# Side-chain swaps in a minibinder for thioredoxin

Target, thioredoxin: MPSPIQVTDFSFEKEVVNSEKLVLVDFWAPWCGPCRMISPVIDELAQEYVEQVKIVKINTDENPSISAEYGIRSIPTLMLFKDGKRVDTVIGAVPKSTLTNALKKYL

Starting binder: GKNLSKKEQFEKLLDEIIKGAEANIISIAELEKDEESKEMAEQLKEEAPKTMAEYYERLQKILQ

A model of the two together, with the target as the first chain:
């Protein structure tokens, strides 16, 4: 059963920047209630888009370098990367349809 | 580190409580903008106090 890949400051380049697939990055932390709320949606997307999208999660408390690099000021923040570049950003908890619409723009 | 003082543990948890409250407020406000997501906003309003209570209980333990 496909699930989101946990990434760190040290694996982000390999898993996100160097990915040949579109990547959805979920910036989260344990204290974040709305992050917990959307986690099942992120799990669903990982299953539904397994062939087309790589879905990763990064804990911002444990990985401050990547969070700082991409200017993360609030969480959840969901970023789309294509060909190593950020192409879209969604701030806050959102419905699944918002995320699927965002993914479809870049597939 | 494994050698965090009680003061450092307290400050860390307080920071997490403040950030968590801010995250709830931002997401609830965003979800309330659209009729489609108003049910999610209500769910978050119900769940947010539970998440914060977990962190508050840990803070109280440090004070004991």
């Amino acid at each position: 059963m496909p699930s989101p890949i946990q990434v760190t400051d040290f694996s982000f380049e390999k898993e996100v920047v160097n990915s040949e697939k579109l990547v959805l990055v979920d910036f989260w932390a344990p204290w974040c209630g709305p992050c917990r709320m959307i986690s099942p949606v992120i799990d669903e997307l990982a299953q539904e888009y397994v062939e087309q999208v790589k879905i990763v999660k990064i804990n911002t408390d444990e990985n401050p370098s990547i969070s700082a690099e991409y200017g993360i000021r609030s969480i959840p923040t969901l970023m789309l990367f294509k060909d190593g570049k950020r192409v879209d950003t969604v701030i806050g908890a959102v419905p699944k349809s918002t995320l699927t619409n965002a993914l479809k723009k870049y597939l | 580190g494994k050698n965090l003082s009680k003061k450092e543990q307290f400050e860390k948890l307080l920071d997490e409580i403040i950030k968590g409250a801010e995250a709830n407020i931002i997401s609830i406000a965003e979800l309330e903008k659209d009729e489609e997501s108003k049910e999610m906003a209500e769910q978050l309003k119900e769940e947010a106090p539970k998440t914060m209570a977990e962190y508050y209980e840990r803070l109280q333990k440090i004070l004991q």

All structures and binding outcomes here are predictions from modeled interfaces, not measurements.

## Round 1: E16F

In the starting design, our first reference, binder Glu16 rests against target Trp31, near the similarly charged target Asp61. What does phenylalanine do here?

Result: The swap is predicted to impair binding severely. No reliable binding arrangement emerges, so contacts cannot explain why an uncharged ring fares so poorly.

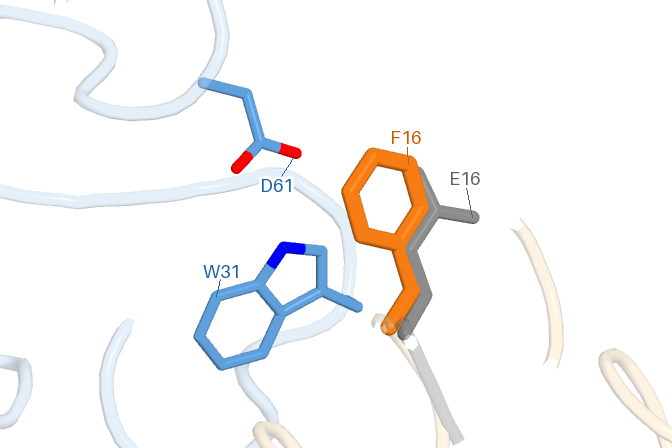
E16F overlaid on the reference pose near target Trp31 and Asp61, with the old side chain gray, the new one orange and target residues blue. Dashes in these pictures mark polar contacts in a single prediction; a bond that most other predictions lack is treated as absent in the text.

## Round 2: E16M

What if binder Glu16, beside target Trp31 and Asp61, becomes a flexible methionine?

Result: This is expected to reduce affinity sharply. The binder shifts, bringing its Asp15, Met16 and Lys19 to target Arg73 and giving up contacts with target Trp31 and Pro34. Glutamate may help maintain the original placement despite the nearby negative charge.

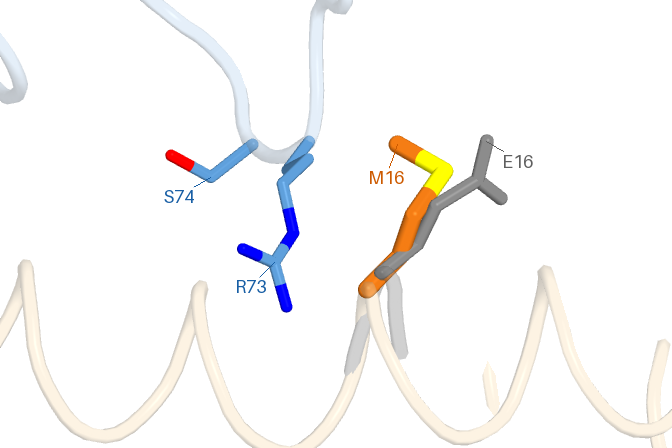
E16M near target Arg73 and Ser74, with the old binder overlaid on the new pose.

## Round 3: I26L and Y55M

Binder Ile26 grazes target Ser74, while binder Tyr55 lies against target Trp31 and hydrogen-bonds to its backbone. How do leucine and methionine compare?

Result: The pair is predicted to destabilize the complex. Leu26 makes the same faint contact, and Met55 meets Trp31 without the hydrogen bond. That loss is a plausible cause, though binder Met40 also leaves target Val94.

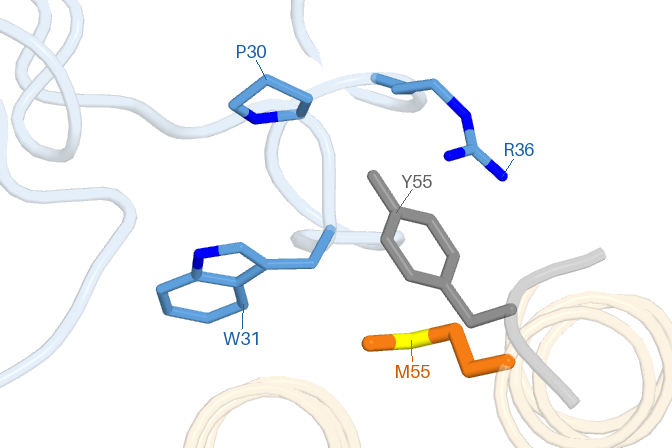
Y55M beside target Pro30, Trp31 and Arg36.

## Round 4: A23E and M40Q

Binder Ala23 sits on target Pro34, and binder Met40 covers target Met37, Val94 and Pro95. What happens with glutamate and glutamine?

Result: The variant is expected to be a much weaker binder, with no dependable pose. Both swaps put polar groups against nonpolar surface, so either could be responsible.

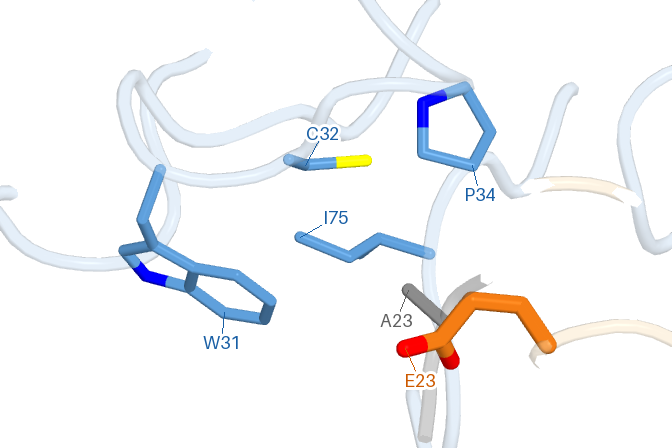
A23E with target Trp31, Cys32, Pro34 and Ile75.

## Round 5: E36T

Glu36, in the binder's loop, hydrogen-bonds to target Ser97. What does the shorter threonine change?

Result: Predicted affinity is essentially unchanged, and the reference stays. Thr36 makes no lasting target contact, and binder Met40 slips off target Met37. The hydrogen bond seems dispensable, perhaps because water can replace it.

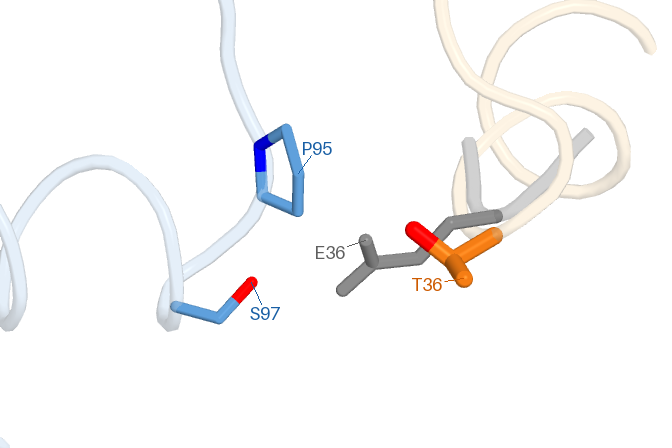
E36T near target Pro95 and Ser97.

## Round 6: N24Y, L44K and E54V

Binder Asn24 brushes target Gly33 and Pro34, binder Leu44 lies against target Pro34 and Met37, and binder Glu54 forms a salt bridge with target Arg36. How does this triple swap fare?

Result: It is predicted to destabilize the complex greatly, and the model cannot place the binder with confidence. Added bulk at 24, a charge on nonpolar surface at 44 and removal of the salt bridge could each contribute.

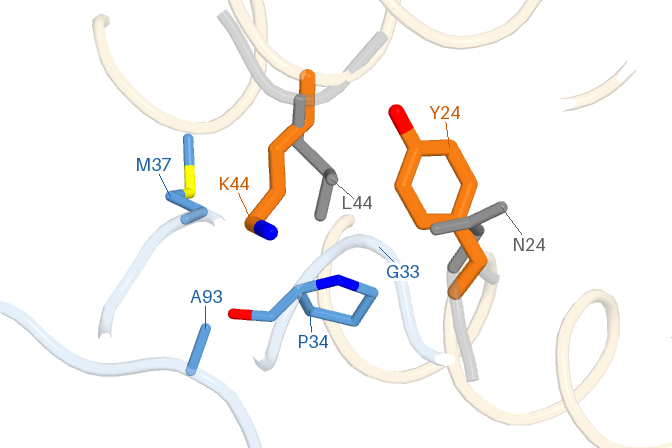
L44K and N24Y overlaid on the reference pose near target Gly33, Pro34, Met37 and Ala93.

## Round 7: E16P and L44W

Binder Glu16 meets target Trp31, and binder Leu44 meets target Pro34 and Met37. What follows when they become proline and tryptophan?

Result: The swaps are expected to reduce affinity steeply, leaving the pose uncertain. Proline tends to break helices, and tryptophan may be too large for leucine's space, but their effects cannot be separated.

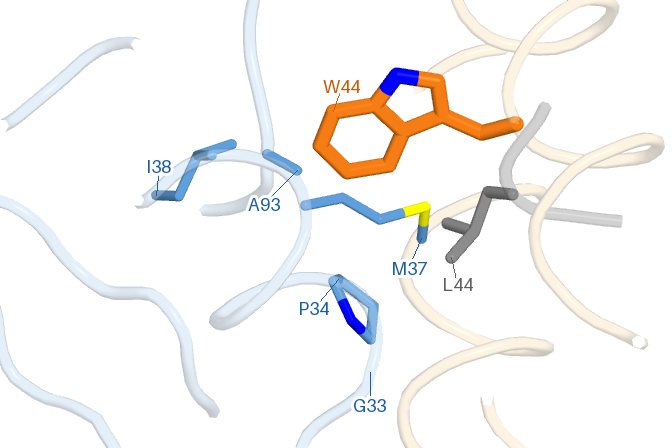
L44W among target Gly33, Pro34, Met37, Ile38 and Ala93.

## Round 8: L31I and Y55F

Binder Leu31 touches target Ala93, and binder Tyr55 hydrogen-bonds to the backbone of target Trp31. What do their close chemical relatives do?

Result: Together they are predicted to impair binding heavily. Ile31 and Phe55 keep the same partners, but the hydrogen bond disappears, as in round 3. Despite new packing by binder Asn24 and Met40, the binder's loop releases target Pro95 and Ser97. The missing hydroxyl or isoleucine's branching near the backbone may be to blame.

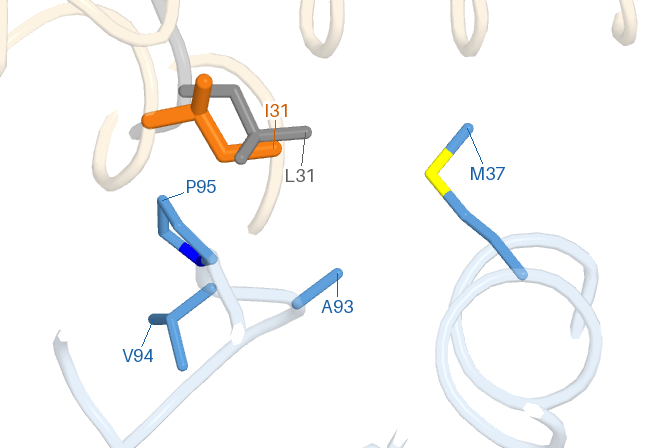
L31I beside target Met37, Ala93, Val94 and Pro95.

## Round 9: E30N and L31F

Binder Glu30 only skims target Ile91, and binder Leu31 touches target Ala93. How do asparagine and phenylalanine compare?

Result: The pair is expected to enhance affinity and becomes the reference. Asn30 hydrogen-bonds to the backbone of target Ile91 and Ala93 and meets Val94, while Phe31 spreads over target Met37, Ala93, Val94 and Pro95. Binder Asn24 and Ile26 settle against target Pro34 and Ile91, respectively.

An amide suits exposed backbone, and a broad ring suits nonpolar surface. These gains probably outweigh the packing lost between binder Met40 and target Val94 and Pro95, and between binder Tyr55 and target Trp31.

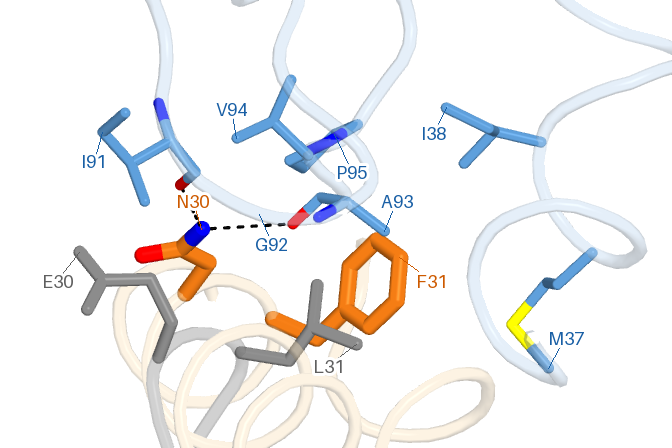
L31F and E30N with target Met37, Ile91, Ala93, Val94 and Pro95.

## Round 10: G20A, A29K and Q43A

Binder Gly20 scarcely reaches target Trp31, binder Ala29 has no regular partner, and binder Gln43 leans on target Met37. What do these swaps bring?

Result: The variant is expected to be a stronger binder and takes over as the reference. Ala20 now rests on Trp31, Lys29 stays clear of the target, and Ala43 only brushes Met37. Alanine at 20 may fill a small gap and steady the helix, though no swap is tested alone.

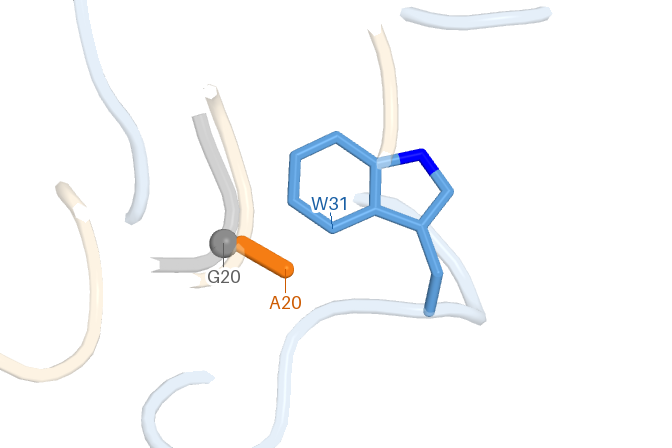
G20A beside target Trp31.

## Round 11: Y56R

Binder Tyr56 has no consistent contact with the target. What does arginine do here?

Result: The swap is predicted to improve binding and is carried into the reference. Arg56 has no consistent target contact either, so the contacts leave this gain unexplained.

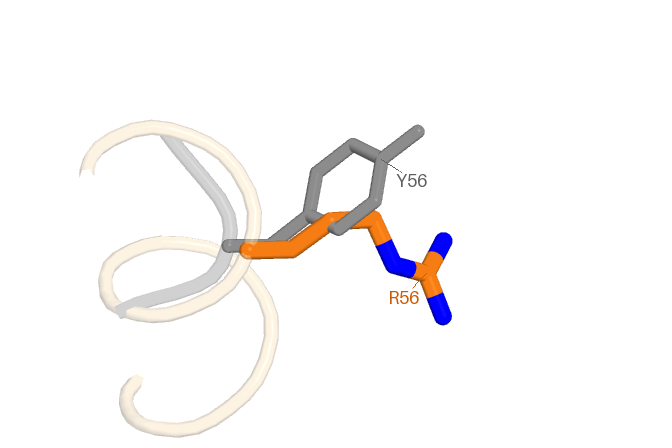
Y56R, with no target residue close enough to be drawn.

## Round 12: K19Y, A20I and D34N

Binder Lys19 and Ala20 lie against target Trp31, and binder Asp34 grazes target Pro95. How do tyrosine, isoleucine and asparagine fare?

Result: They are expected to reduce affinity substantially. Tyr19 and Ile20 still meet Trp31, and Asn34 now presses against Pro95, so no lost contact accounts for the drop. Crowding around the tryptophan is one possibility.

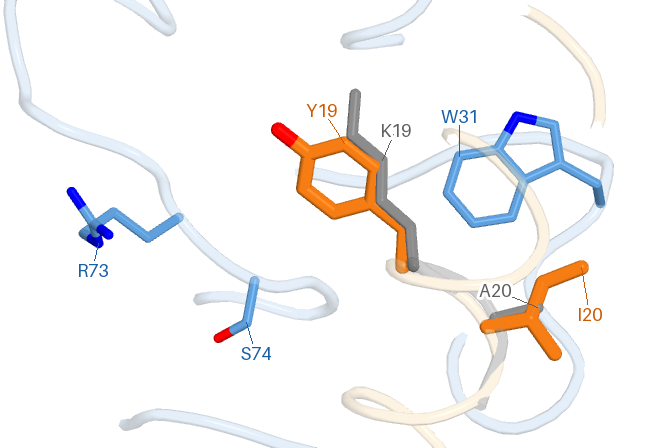
K19Y and A20I near target Trp31, Arg73 and Ser74.

## Round 13: K19R, E22D and E47D

Binder Lys19 rests on target Trp31, binder Glu22 skims target Arg73, and binder Glu47 has no regular partner. What comes of swaps that preserve each charge?

Result: The complex is predicted to be about as stable as before, and the reference stands. Arg19 keeps Trp31 and adds a salt bridge to target Asp61, Asp22 hydrogen-bonds to target Ser74, and Asp47 remains unengaged. The new bonds may barely repay the cost of displacing water.

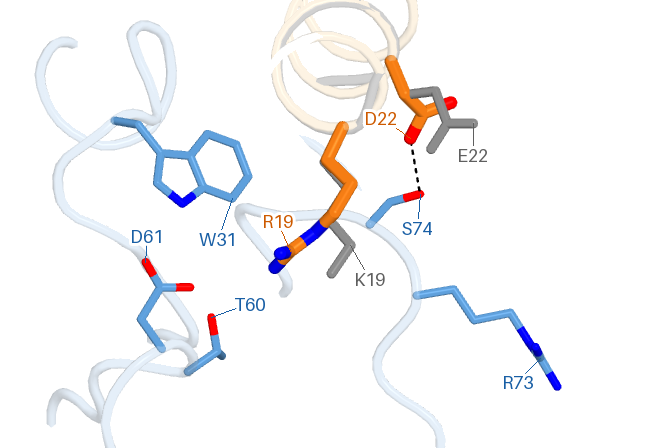
K19R and E22D with target Trp31, Asp61, Arg73 and Ser74.

## Round 14: I17A and K19R

Binder Ile17 makes no lasting target contact, while binder Lys19 touches target Trp31. What if they become alanine and arginine?

Result: Expected affinity stays about level, so neither swap is kept. Ala17 stays off the target, and Arg19 again reaches Trp31 and pairs with target Asp61. Lysine and arginine appear roughly interchangeable here.

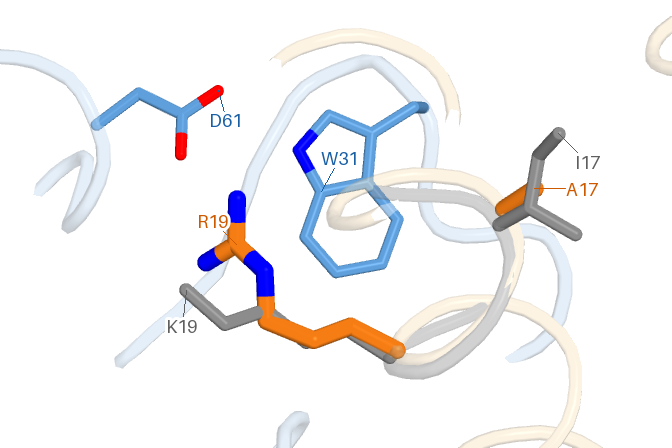
K19R and I17A with target Trp31 and Asp61.

## Round 15: A23F, N30K and M40F

Binder Ala23 sits on target Pro34, binder Asn30 bonds to the backbone of target Ile91 and Ala93, and binder Met40 touches target Met37. What do larger side chains do?

Result: The trio is predicted to impair binding drastically, and no trustworthy pose emerges. Lysine cannot reproduce the amide's bonding pattern, and either ring may crowd the interface. As in round 4, space at 23 may be limited.

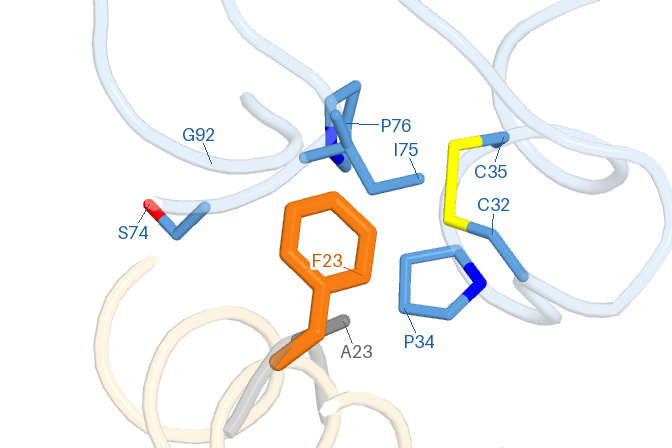
A23F overlaid on the reference pose near target Cys32, Pro34, Ile75 and Pro76.

## Round 16: S27L, F31T and D34I

Binder Ser27 nestles against target Pro34 and hydrogen-bonds to the backbone of target Ala93. Binder Phe31 covers the patch around target Val94, and binder Asp34 grazes target Pro95. How do these swaps compare?

Result: The design is expected to be a far weaker binder. Leu27 reaches target Met37 but forfeits the hydrogen bond, and Thr31 leaves the target. Binder Asn30 and Leu44 also lose some packing. New contacts from binder Ile34, Glu36 and Met40 apparently cannot compensate.

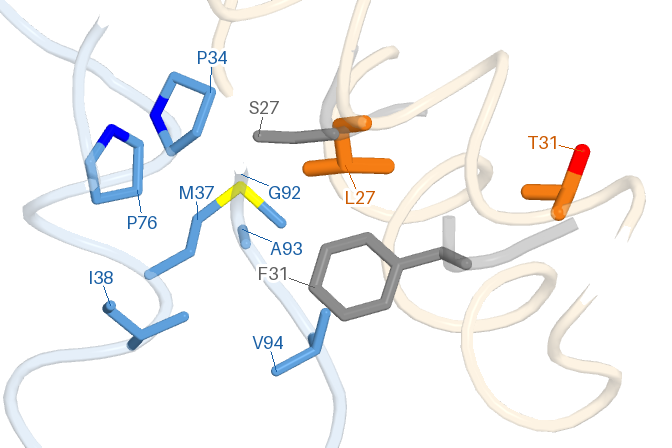
S27L and F31T with target Pro34, Met37, Ala93 and Val94.

## Round 17: K19Y and S27K

Binder Lys19 lies on target Trp31, and binder Ser27 fits against target Pro34 and Ala93. What happens with tyrosine and lysine?

Result: The pair is predicted to destabilize the complex severely, with no convincing pose. Lysine may be too long and charged for serine's niche, although K19Y also features in round 12's decline.

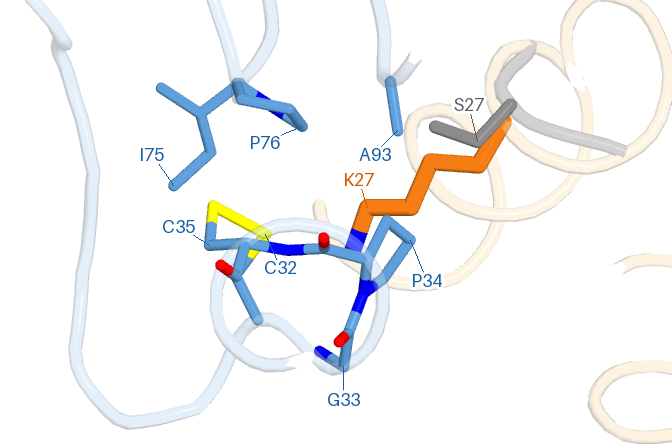
S27K overlaid on the reference pose near target Cys32, Pro34, Ile75 and Ala93.

## What does thioredoxin want from a binder?

The best design is the round 11 reference, carrying G20A, A29K, E30N, L31F, Q43A and Y56R. It has a confidently modeled interface and is expected to be a much stronger binder than the start.

Final binder: GKNLSKKEQFEKLLDEIIKAAEANIISIKNFEKDEESKEMAEALKEEAPKTMAEYRERLQKILQ

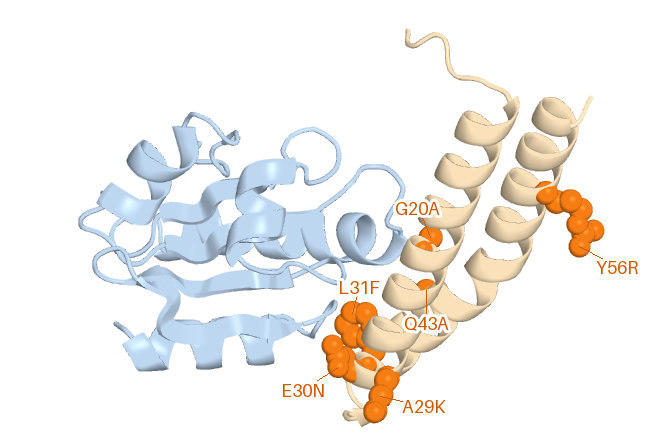
The final complex, with the target pale blue, the binder pale orange and the side chains changed from the start as orange spheres.

The predictions favor an interface carried mainly by the binder's first helix. Against target Trp31, they favor glutamate at 16, lysine or arginine at 19, and alanine at 20. Against target Pro34, they favor compact Ala23, Asn24 and Ser27. Binder Ser27 and Asn30 supply hydrogen bonds to the target backbone at Ala93, and Asn30 also at Ile91. Binder Phe31 covers target Met37, Ala93, Val94 and Pro95, flanked by nonpolar Met40 and Leu44 from the binder's second helix.

The predictions argue against nonpolar replacements for binder Glu16. More tentatively, since these swaps come in groups, they discourage bulk or charge at 23, 27 and 44, tyrosine at 19, isoleucine or threonine at 31, and replacing Met40 or Tyr55. Extra polar contacts around binder positions 19 and 22 bring no clear predicted gain, so the modeled preference is for snug nonpolar packing held by well-placed backbone hydrogen bonds.